# Side-chain replacements in a minibinder against a DUF3850 protein

The target is a bacterial protein containing a DUF3850 domain. Its binding site lies mainly along the helices of its C-terminal portion, where nonpolar side chains are interspersed with charged ones.

Target sequence: MHHELKILPRYFQPVLDGAKPFEIRDNSDRNFQQGDTVTLNEWDGERYTGRQANREITFVTDYAQSPGFVVFGMKAVEDNEGRPSMEDIDRLAVALTAQARELRDCGPAEWSSFRDMVEGALNNIRVDVGVLRD

The starting binder, a three-helix protein of 90 residues: MPSRFAKFFIELMRFFRRIFREFGNEELRRLLMELFYILLEIIRFMLESEDDPDNPFDDDDNPERLDDLFDRYERVVRRFIRLMKELYER

Backbone model:
């Protein structure tokens, strides 16, 4: 099972640093289990920043938690995606075009949400320039 | 749960960061930013068409502009992909 979760920047950086190898989450409709994978998507309260972390759940417990909540431990999923393959690059080309064209089939709520995400991604690209230089 | 578009952009940014870390190409970054700027213009056009169809300053009566924006987007996608392939083959 795979889960997509939002995470505030205050908690995201410690996950990247290795200081926070766990999450406390409402499990009412997720059923988090050992072996599941998680993507933590950094979200600042208004938009996704573009940063994400991939983890594998290693242990789950509801001990001493409010009803419906669990603590799960997690470890980094080894990122063995070095260079993308040439096939992956070709798939990206198709996806970029298709995603833009699908905007015509959406409504104002989806357009506004997508705009917020694009603006967040642009802000991260501008901030990351220094990191990528040196 | 993030939308399908959110998943797409998160994966794109992850993908871009890996390539950019390995090759360090400023033109690749600029092309990605240009793609996003064109997407924002497309979205602005869509939102303006929905919000005020009777506004005489609204560009919703110019369908050629939207087609122009998609054509520009697709040209930049081709340049972006071509550059990625060139960097890959080095």
């Amino acid at each position: 099972m795979h889960h997509e979760l939002k995470i505030l920047p205050r908690y995201f950086q410690p996950v990247l640093d290795g200081a926070k190898p766990f999450e406390i989450r409402d499990n009412s409709d997720r059923n988090f289990q050992q072996g599941d994978t998680v993507t933590l998507n950094e979200w600042d309260g208004e938009r996704y920043t573009g940063r994400q972390a991939n983890r594998e759940i290693t242990f789950v417990t509801d001990y001493a938690q409010s009803p419906g909540f669990v603590v799960f431990g997690m470890k980094a999923v080894e990122d063995n995606e070095g260079r993308p393959s040439m096939e992956d690059i070709d798939r990206l080309a198709v996806a970029l075009t298709a995603q833009a064209r699908e905007l015509r089939d959406c409504g104002p709520a989806e357009w506004s949400s997508f705009r917020d995400m694009v603006e967040g991604a642009l802000n991260n690209i501008r901030v990351d320039v220094g990191v990528l230089r040196d | 749960m993030p939308s399908r578009f959110a998943k797409f952009f998160i994966e794109l940014m992850r993908f871009f960061r890996r390539i950019f870390r390995e090759f360090g190409n400023e033109e690749l970054r600029r092309l990605l930013m240009e793609l996003f700027y064109i997407l924002l213009e497309i979205i602005r056009f869509m939102l303006e068409s929905e919000d005020d169809p009777d506004n005489p300053f609204d560009d919703d009566d110019n369908p050629e502009r939207l087609d122009d924006l998609f054509d520009r987007y697709e040209r930049v996608v081709r340049r972006f992909i071509r550059l990625m392939k060139e960097l890959y083959e080095r």

All structures and outcomes described here are computational predictions, and binding has not been measured. Each round modifies the best design so far and is compared with it.

## Round 1: F36L/L47E

The helix 2 replacements F36L/L47E are predicted to be neutral. The smaller Leu36 keeps the target's Val118 and Leu122 but gives up Ala121 and Ile125. Glu47 stays against target Trp111 and trades Pro108 for a salt bridge with Arg115, which may offset the lost packing. The starting design is retained.

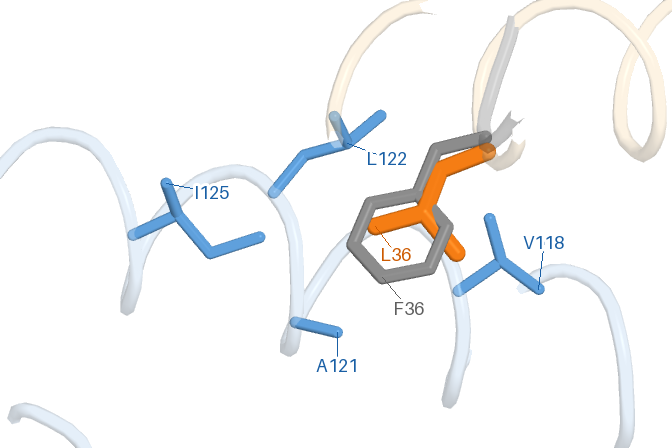
F36L beside target Val118, Ala121, Leu122 and Ile125, with the old side chain gray, the new one orange and target residues blue. Only one of the repeated predictions is pictured each time, with dashes for its possible hydrogen bonds; the text counts only contacts that most of the models share.

## Round 2: I10V/F20R/R21S

In helix 1, I10V/F20R/R21S is also predicted to be neutral and is set aside. Shortening Ile10 removes contacts with the target's Asn41 and Gln52. Arg20, unlike the original phenylalanine, reaches target Leu132 and pairs with Asp128. Neither side chain at position 21 makes a lasting contact.

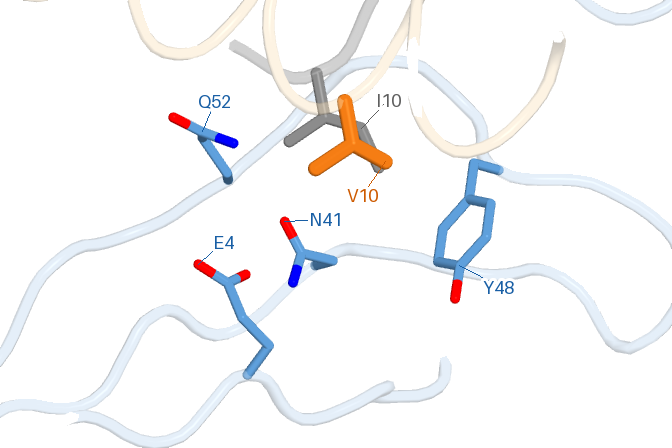
I10V with target Glu4, Asn41, Tyr48 and Gln52.

## Round 3: M1L/L40G

M1L/L40G is predicted to be deleterious and is discarded. Leu40, in helix 2, rests against the target's Arg115, Val118 and Glu119, whereas glycine only grazes Val118. Glycine also tends to destabilize helices. Because position 1 hardly engages the target in either form, L40G is the likelier cause.

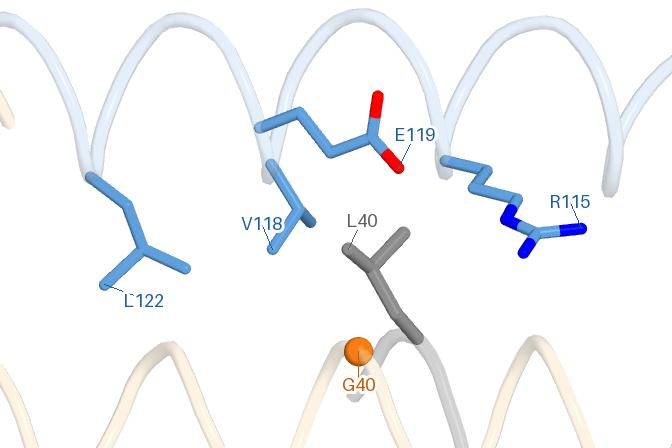
L40G with target Arg115, Val118, Glu119 and Leu122.

## Round 4: Y37N/I43W

The prediction for Y37N/I43W is strongly deleterious, and neither replacement is kept. In the original helix 2, Tyr37 touches target Leu122 and hydrogen-bonds to Arg126, while Ile43 fits among target Trp111, Phe114 and Arg115. Tryptophan may be too bulky and asparagine too short, but the variant cannot be placed reliably on the target, so its contacts are unknown.

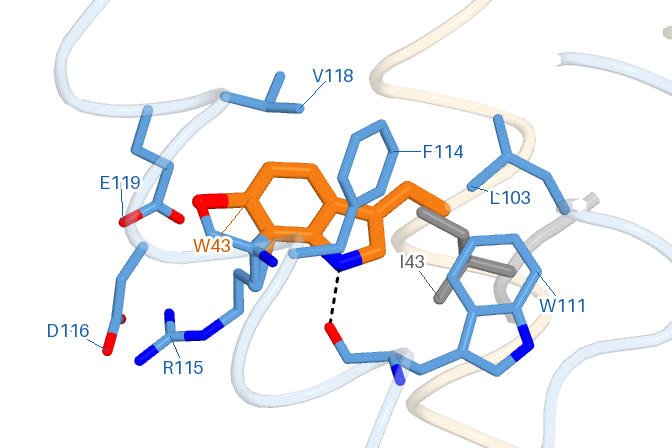
I43W with target residues including Leu103, Trp111, Phe114 and Arg115.

## Round 5: M1F/F5L/L66A

M1F/F5L/L66A has a deleterious predicted effect and is dropped. In helix 1, Leu5 keeps the target's Cys106 and Phe114 but exchanges Gln99 and Glu102 for Leu103, Glu110 and Trp111. The binder's neighboring Phe8 and Leu12 lose some packing, suggesting that this helix sits less well. Positions 1 and 66 make little target contact, although their effects cannot be separated out.

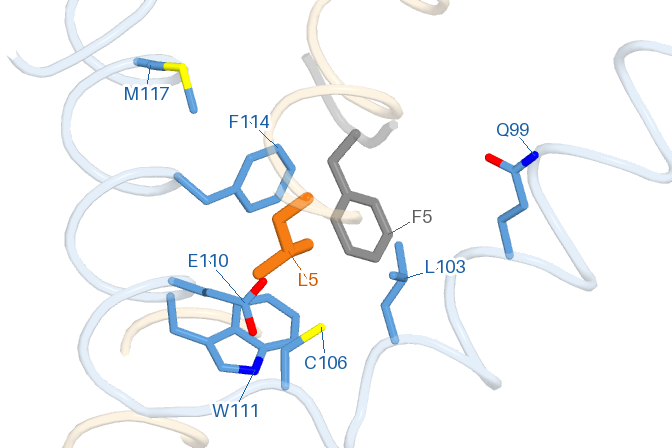
F5L with target residues including Gln99, Leu103, Cys106 and Phe114.

## Round 6: R4D/F8L

R4D/F8L is predicted to be neutral, leaving the starting design in place. Reversing the charge at position 4 removes a salt bridge with target Glu102. Leu8 keeps target Gln99 but loses Ala95 and Leu96. These helix 1 contacts appear dispensable, or are offset as the binder's Phe16 meets target Leu92.

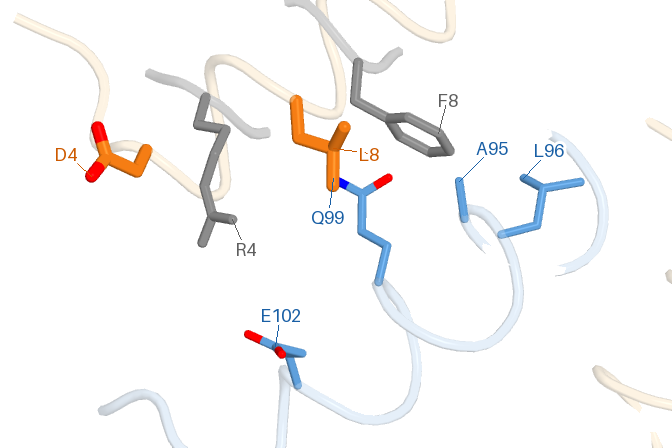
F8L and R4D with target Ala95, Leu96, Gln99 and Glu102.

## Round 7: P2D/R29K/F70A

Together, P2D/R29K/F70A are predicted to be deleterious and are not adopted. Asp2 merely brushes target Ser113, and Lys29 keeps target Ile125 while adding Leu132. In helix 3, alanine removes the ring that covers the target's Ala100, Arg101 and Arg104, and neighboring salt bridges to both arginines disappear. That loss probably outweighs the additions.

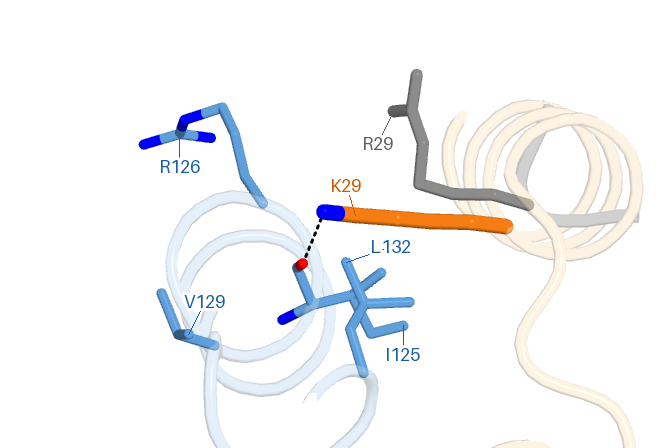
R29K with target Ile125, Arg126, Val129 and Leu132.

## Round 8: F70Y/M84Q

The helix 3 pair F70Y/M84Q is predicted to be deleterious, so the starting design stands. The binder shifts, leaving Tyr70 without a stable target partner. Met84 lies against the target's nonpolar Ile89 and Leu92, whereas Gln84 only skims Pro84. A polar amide may suit that patch poorly, but this round does not separate the replacements.

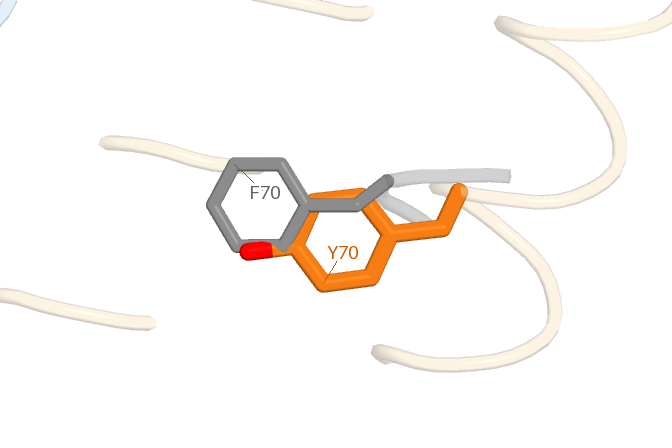
F70Y, with the old binder overlaid on the new pose and no target residue near enough to draw.

## Round 9: M1G/F36L/F70Y

M1G/F36L/F70Y is predicted to be beneficial and becomes the best design so far. Tyr70 preserves the ring's packing against target Ala100, Arg101 and Arg104 and adds a hydrogen bond to the Ala100 backbone, as its hydroxyl allows. Position 1 remains peripheral, and Leu36 retains only target Leu122.

The hydrogen bond is a plausible source of the gain, although no variant isolates it. The result also points to M84Q, alone or in combination, as the difficulty in round 8.

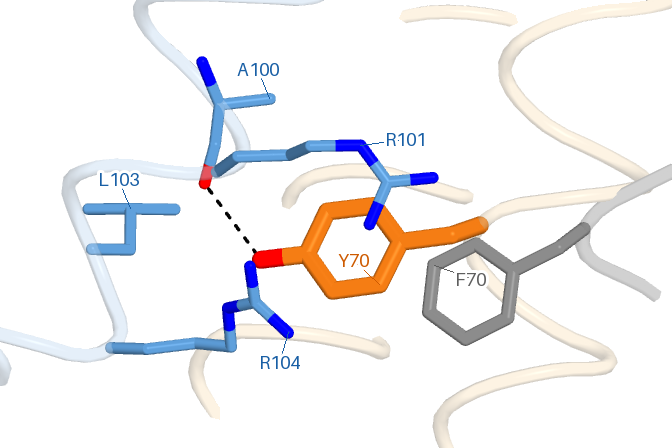
F70Y with target Ala100, Arg101, Leu103 and Arg104.

## Round 10: F15Y/E50K

The predicted effect of F15Y/E50K is neutral, and the pair is left out. Tyr15, in helix 1, keeps the target's Pro84, Asp88 and Leu92 but loses Ile89. Lys50, in helix 2, lies against target Pro108 and Trp111 just as glutamate does, suggesting that this contact depends little on charge.

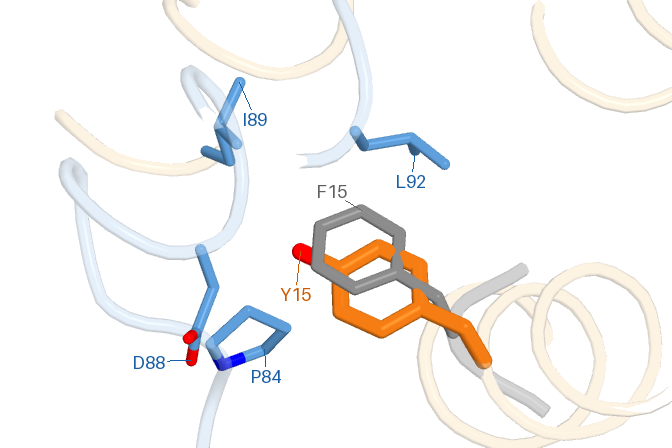
F15Y with target Pro84, Asp88, Ile89 and Leu92.

## Round 11: R18K/V77Y

R18K/V77Y is predicted to be strongly deleterious and is rejected. At position 18, a hydrogen bond to the target backbone moves from Gly82 to Asn80. Tyr77, in helix 3, keeps target Leu96 and adds packing and a hydrogen bond with Thr97. However, the binder's Leu39, Glu74 and Phe80 lose packing on that same target helix. A large ring in place of valine may crowd its neighbors away.

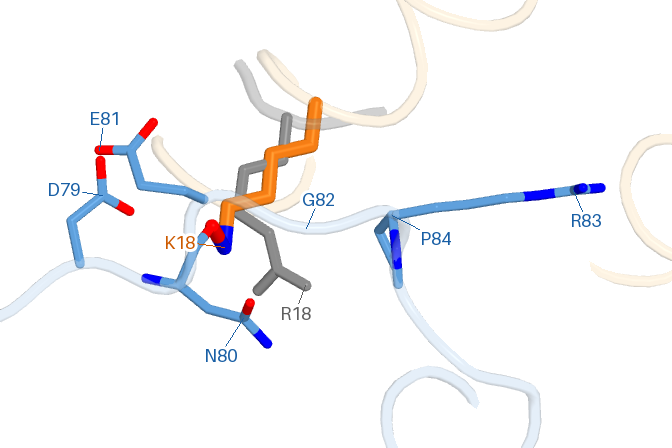
R18K with the target segment from Asp79 to Pro84.

## Round 12: F5V/Y70V/E74D

For F5V/Y70V/E74D, the prediction is again strongly deleterious, and the set is discarded. Val5 keeps target Phe114 but exchanges Gln99 and Leu103 for Glu102. Val70 loses the hydrogen bond and scarcely reaches target Ala100, while Asp74 loses target Thr97 and Arg101. Every side chain is shortened and valine favors helices only weakly, so the cost may be shared.

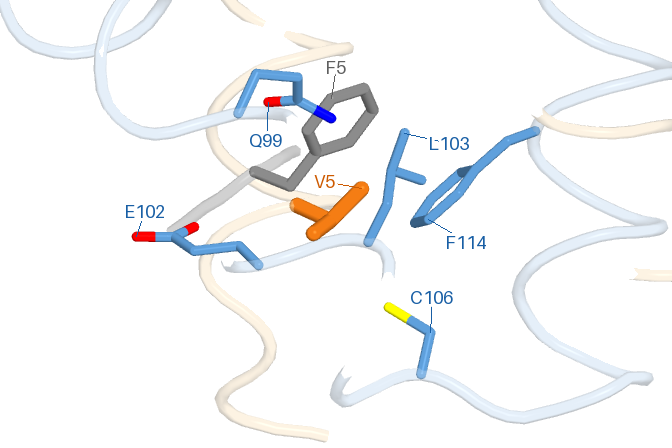
F5V with target Gln99, Glu102, Leu103, Cys106 and Phe114.

## Round 13: Y70Q/Y73P

Y70Q/Y73P is predicted to be strongly deleterious and goes no further. The binder's Tyr70 and Tyr73 hydrogen-bond to the target backbone at Ala100 and Leu96, respectively, and both bonds vanish. Gln70 only brushes target Arg101 and Arg104, and Pro73 keeps just Leu96. Lacking a backbone amide hydrogen, proline may also distort helix 3.

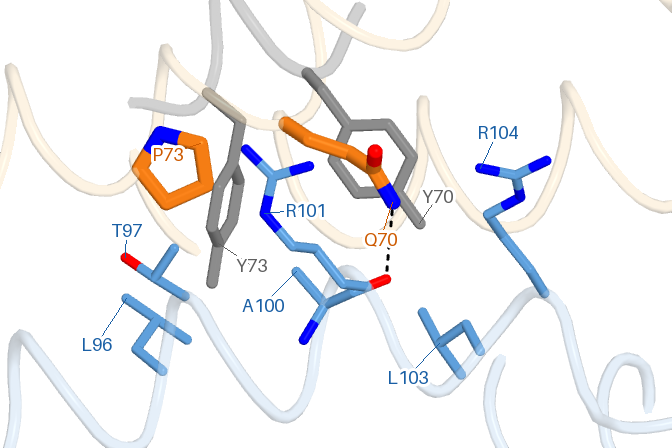
Y70Q and Y73P with target residues including Leu96, Ala100, Arg101 and Arg104.

## Round 14: R18E/E74D

R18E/E74D has a beneficial predicted effect, and both replacements join the best design so far. Glu18 stays against target Pro84 and contacts Gly82 without arginine's hydrogen bond. Asp74 loses target Thr97 but keeps the salt bridge to Arg101, unlike in round 12, perhaps because Tyr70 is now present to support it.

Elsewhere, the binder's Ile81 reaches target Leu96, and its Tyr88 hydrogen-bonds to the target's Pro84 backbone. Helix 3 may therefore sit better, but the replaced residues' own contacts do not explain the gain.

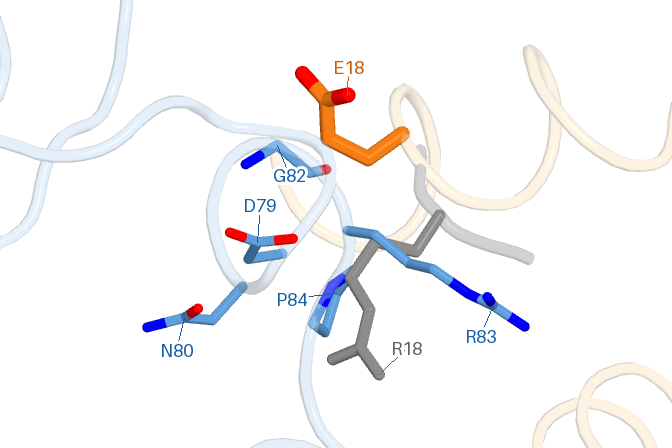
R18E with target Asp79, Asn80, Gly82, Arg83 and Pro84.

## Round 15: F20K/L47E

F20K/L47E is predicted to be neutral and is not carried forward. Lys20 reaches target Asp128, where phenylalanine has no lasting partner. Glu47 keeps target Trp111 and turns the contact with Arg115 into a salt bridge. Such pairs often yield little because charged groups must shed water to form them.

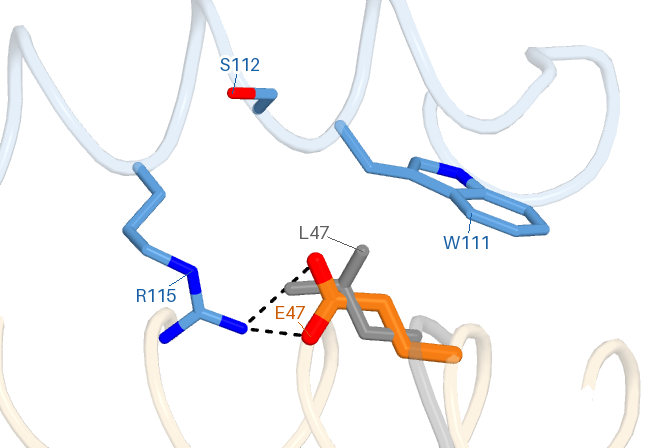
L47E with target Trp111, Ser112 and Arg115, the old binder overlaid on the new pose.

## Round 16: P2A/A6Y/L47E

The prediction for P2A/A6Y/L47E is neutral, so the best design so far is unchanged. Ala2 gives up target Glu110 and only grazes Ser113 and Met117. Position 6 trades target Met117 for His2, and Glu47 again pairs with target Arg115. These exchanges may roughly cancel.

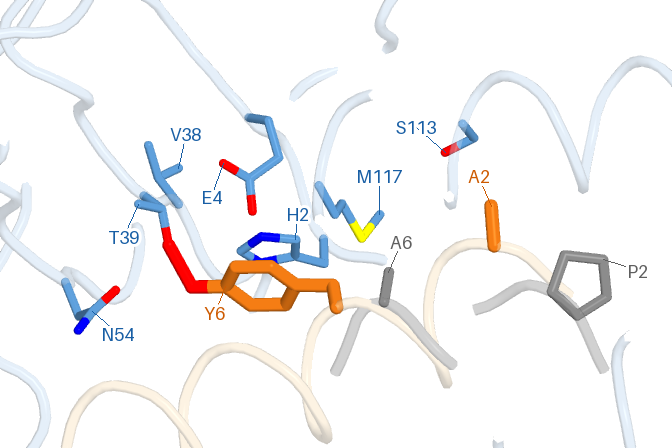
A6Y and P2A with target residues including His2, Ser113 and Met117, the old binder overlaid on the new pose.

## The resulting design: M1G/R18E/F36L/F70Y/E74D

The best design overall combines the replacements from rounds 9 and 14. It is predicted to be far better than the start, and its interface is modelled with confidence.

Final sequence: GPSRFAKFFIELMRFFREIFREFGNEELRRLLMELLYILLEIIRFMLESEDDPDNPFDDDDNPERLDDLYDRYDRVVRRFIRLMKELYER

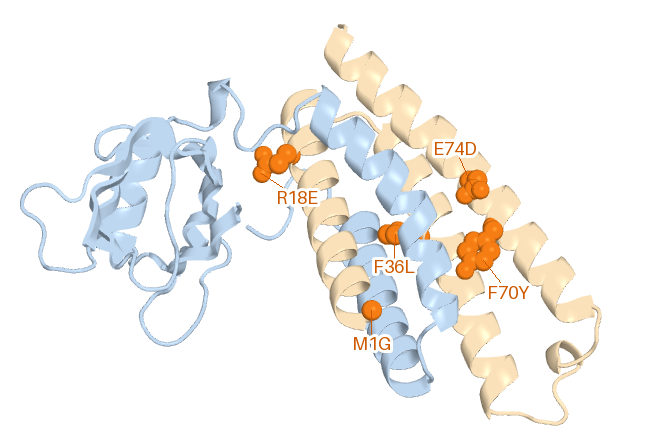
The final complex, with the target pale blue, the binder pale orange and side chains that differ from the start as orange spheres.

## What this target wants from a binder

The predictions favor a broad nonpolar face with closely fitted side chains. In helix 3, they favor tyrosines at positions 70 and 73, which combine packing with hydrogen bonds to the target backbone at Ala100 and Leu96. These are accompanied by an acidic residue at 74 for target Arg101, a compact valine at 77, and a nonpolar methionine at 84 for target Ile89 and Leu92. On the other helices, Phe5, Leu40 and Ile43 cover the target surface around Phe114 and Val118. Since replacements come in groups, each preference is an inference.

Binder positions 4, 8, 10, 15, 20, 36, 47 and 50 appear more tolerant, and added salt bridges at 20 or 47 bring no evident gain. The predictions disfavor designs with glycine at 40, proline at 73, large rings at 43 or 77, a polar amide at 84, or no aromatic ring at 5 or 70.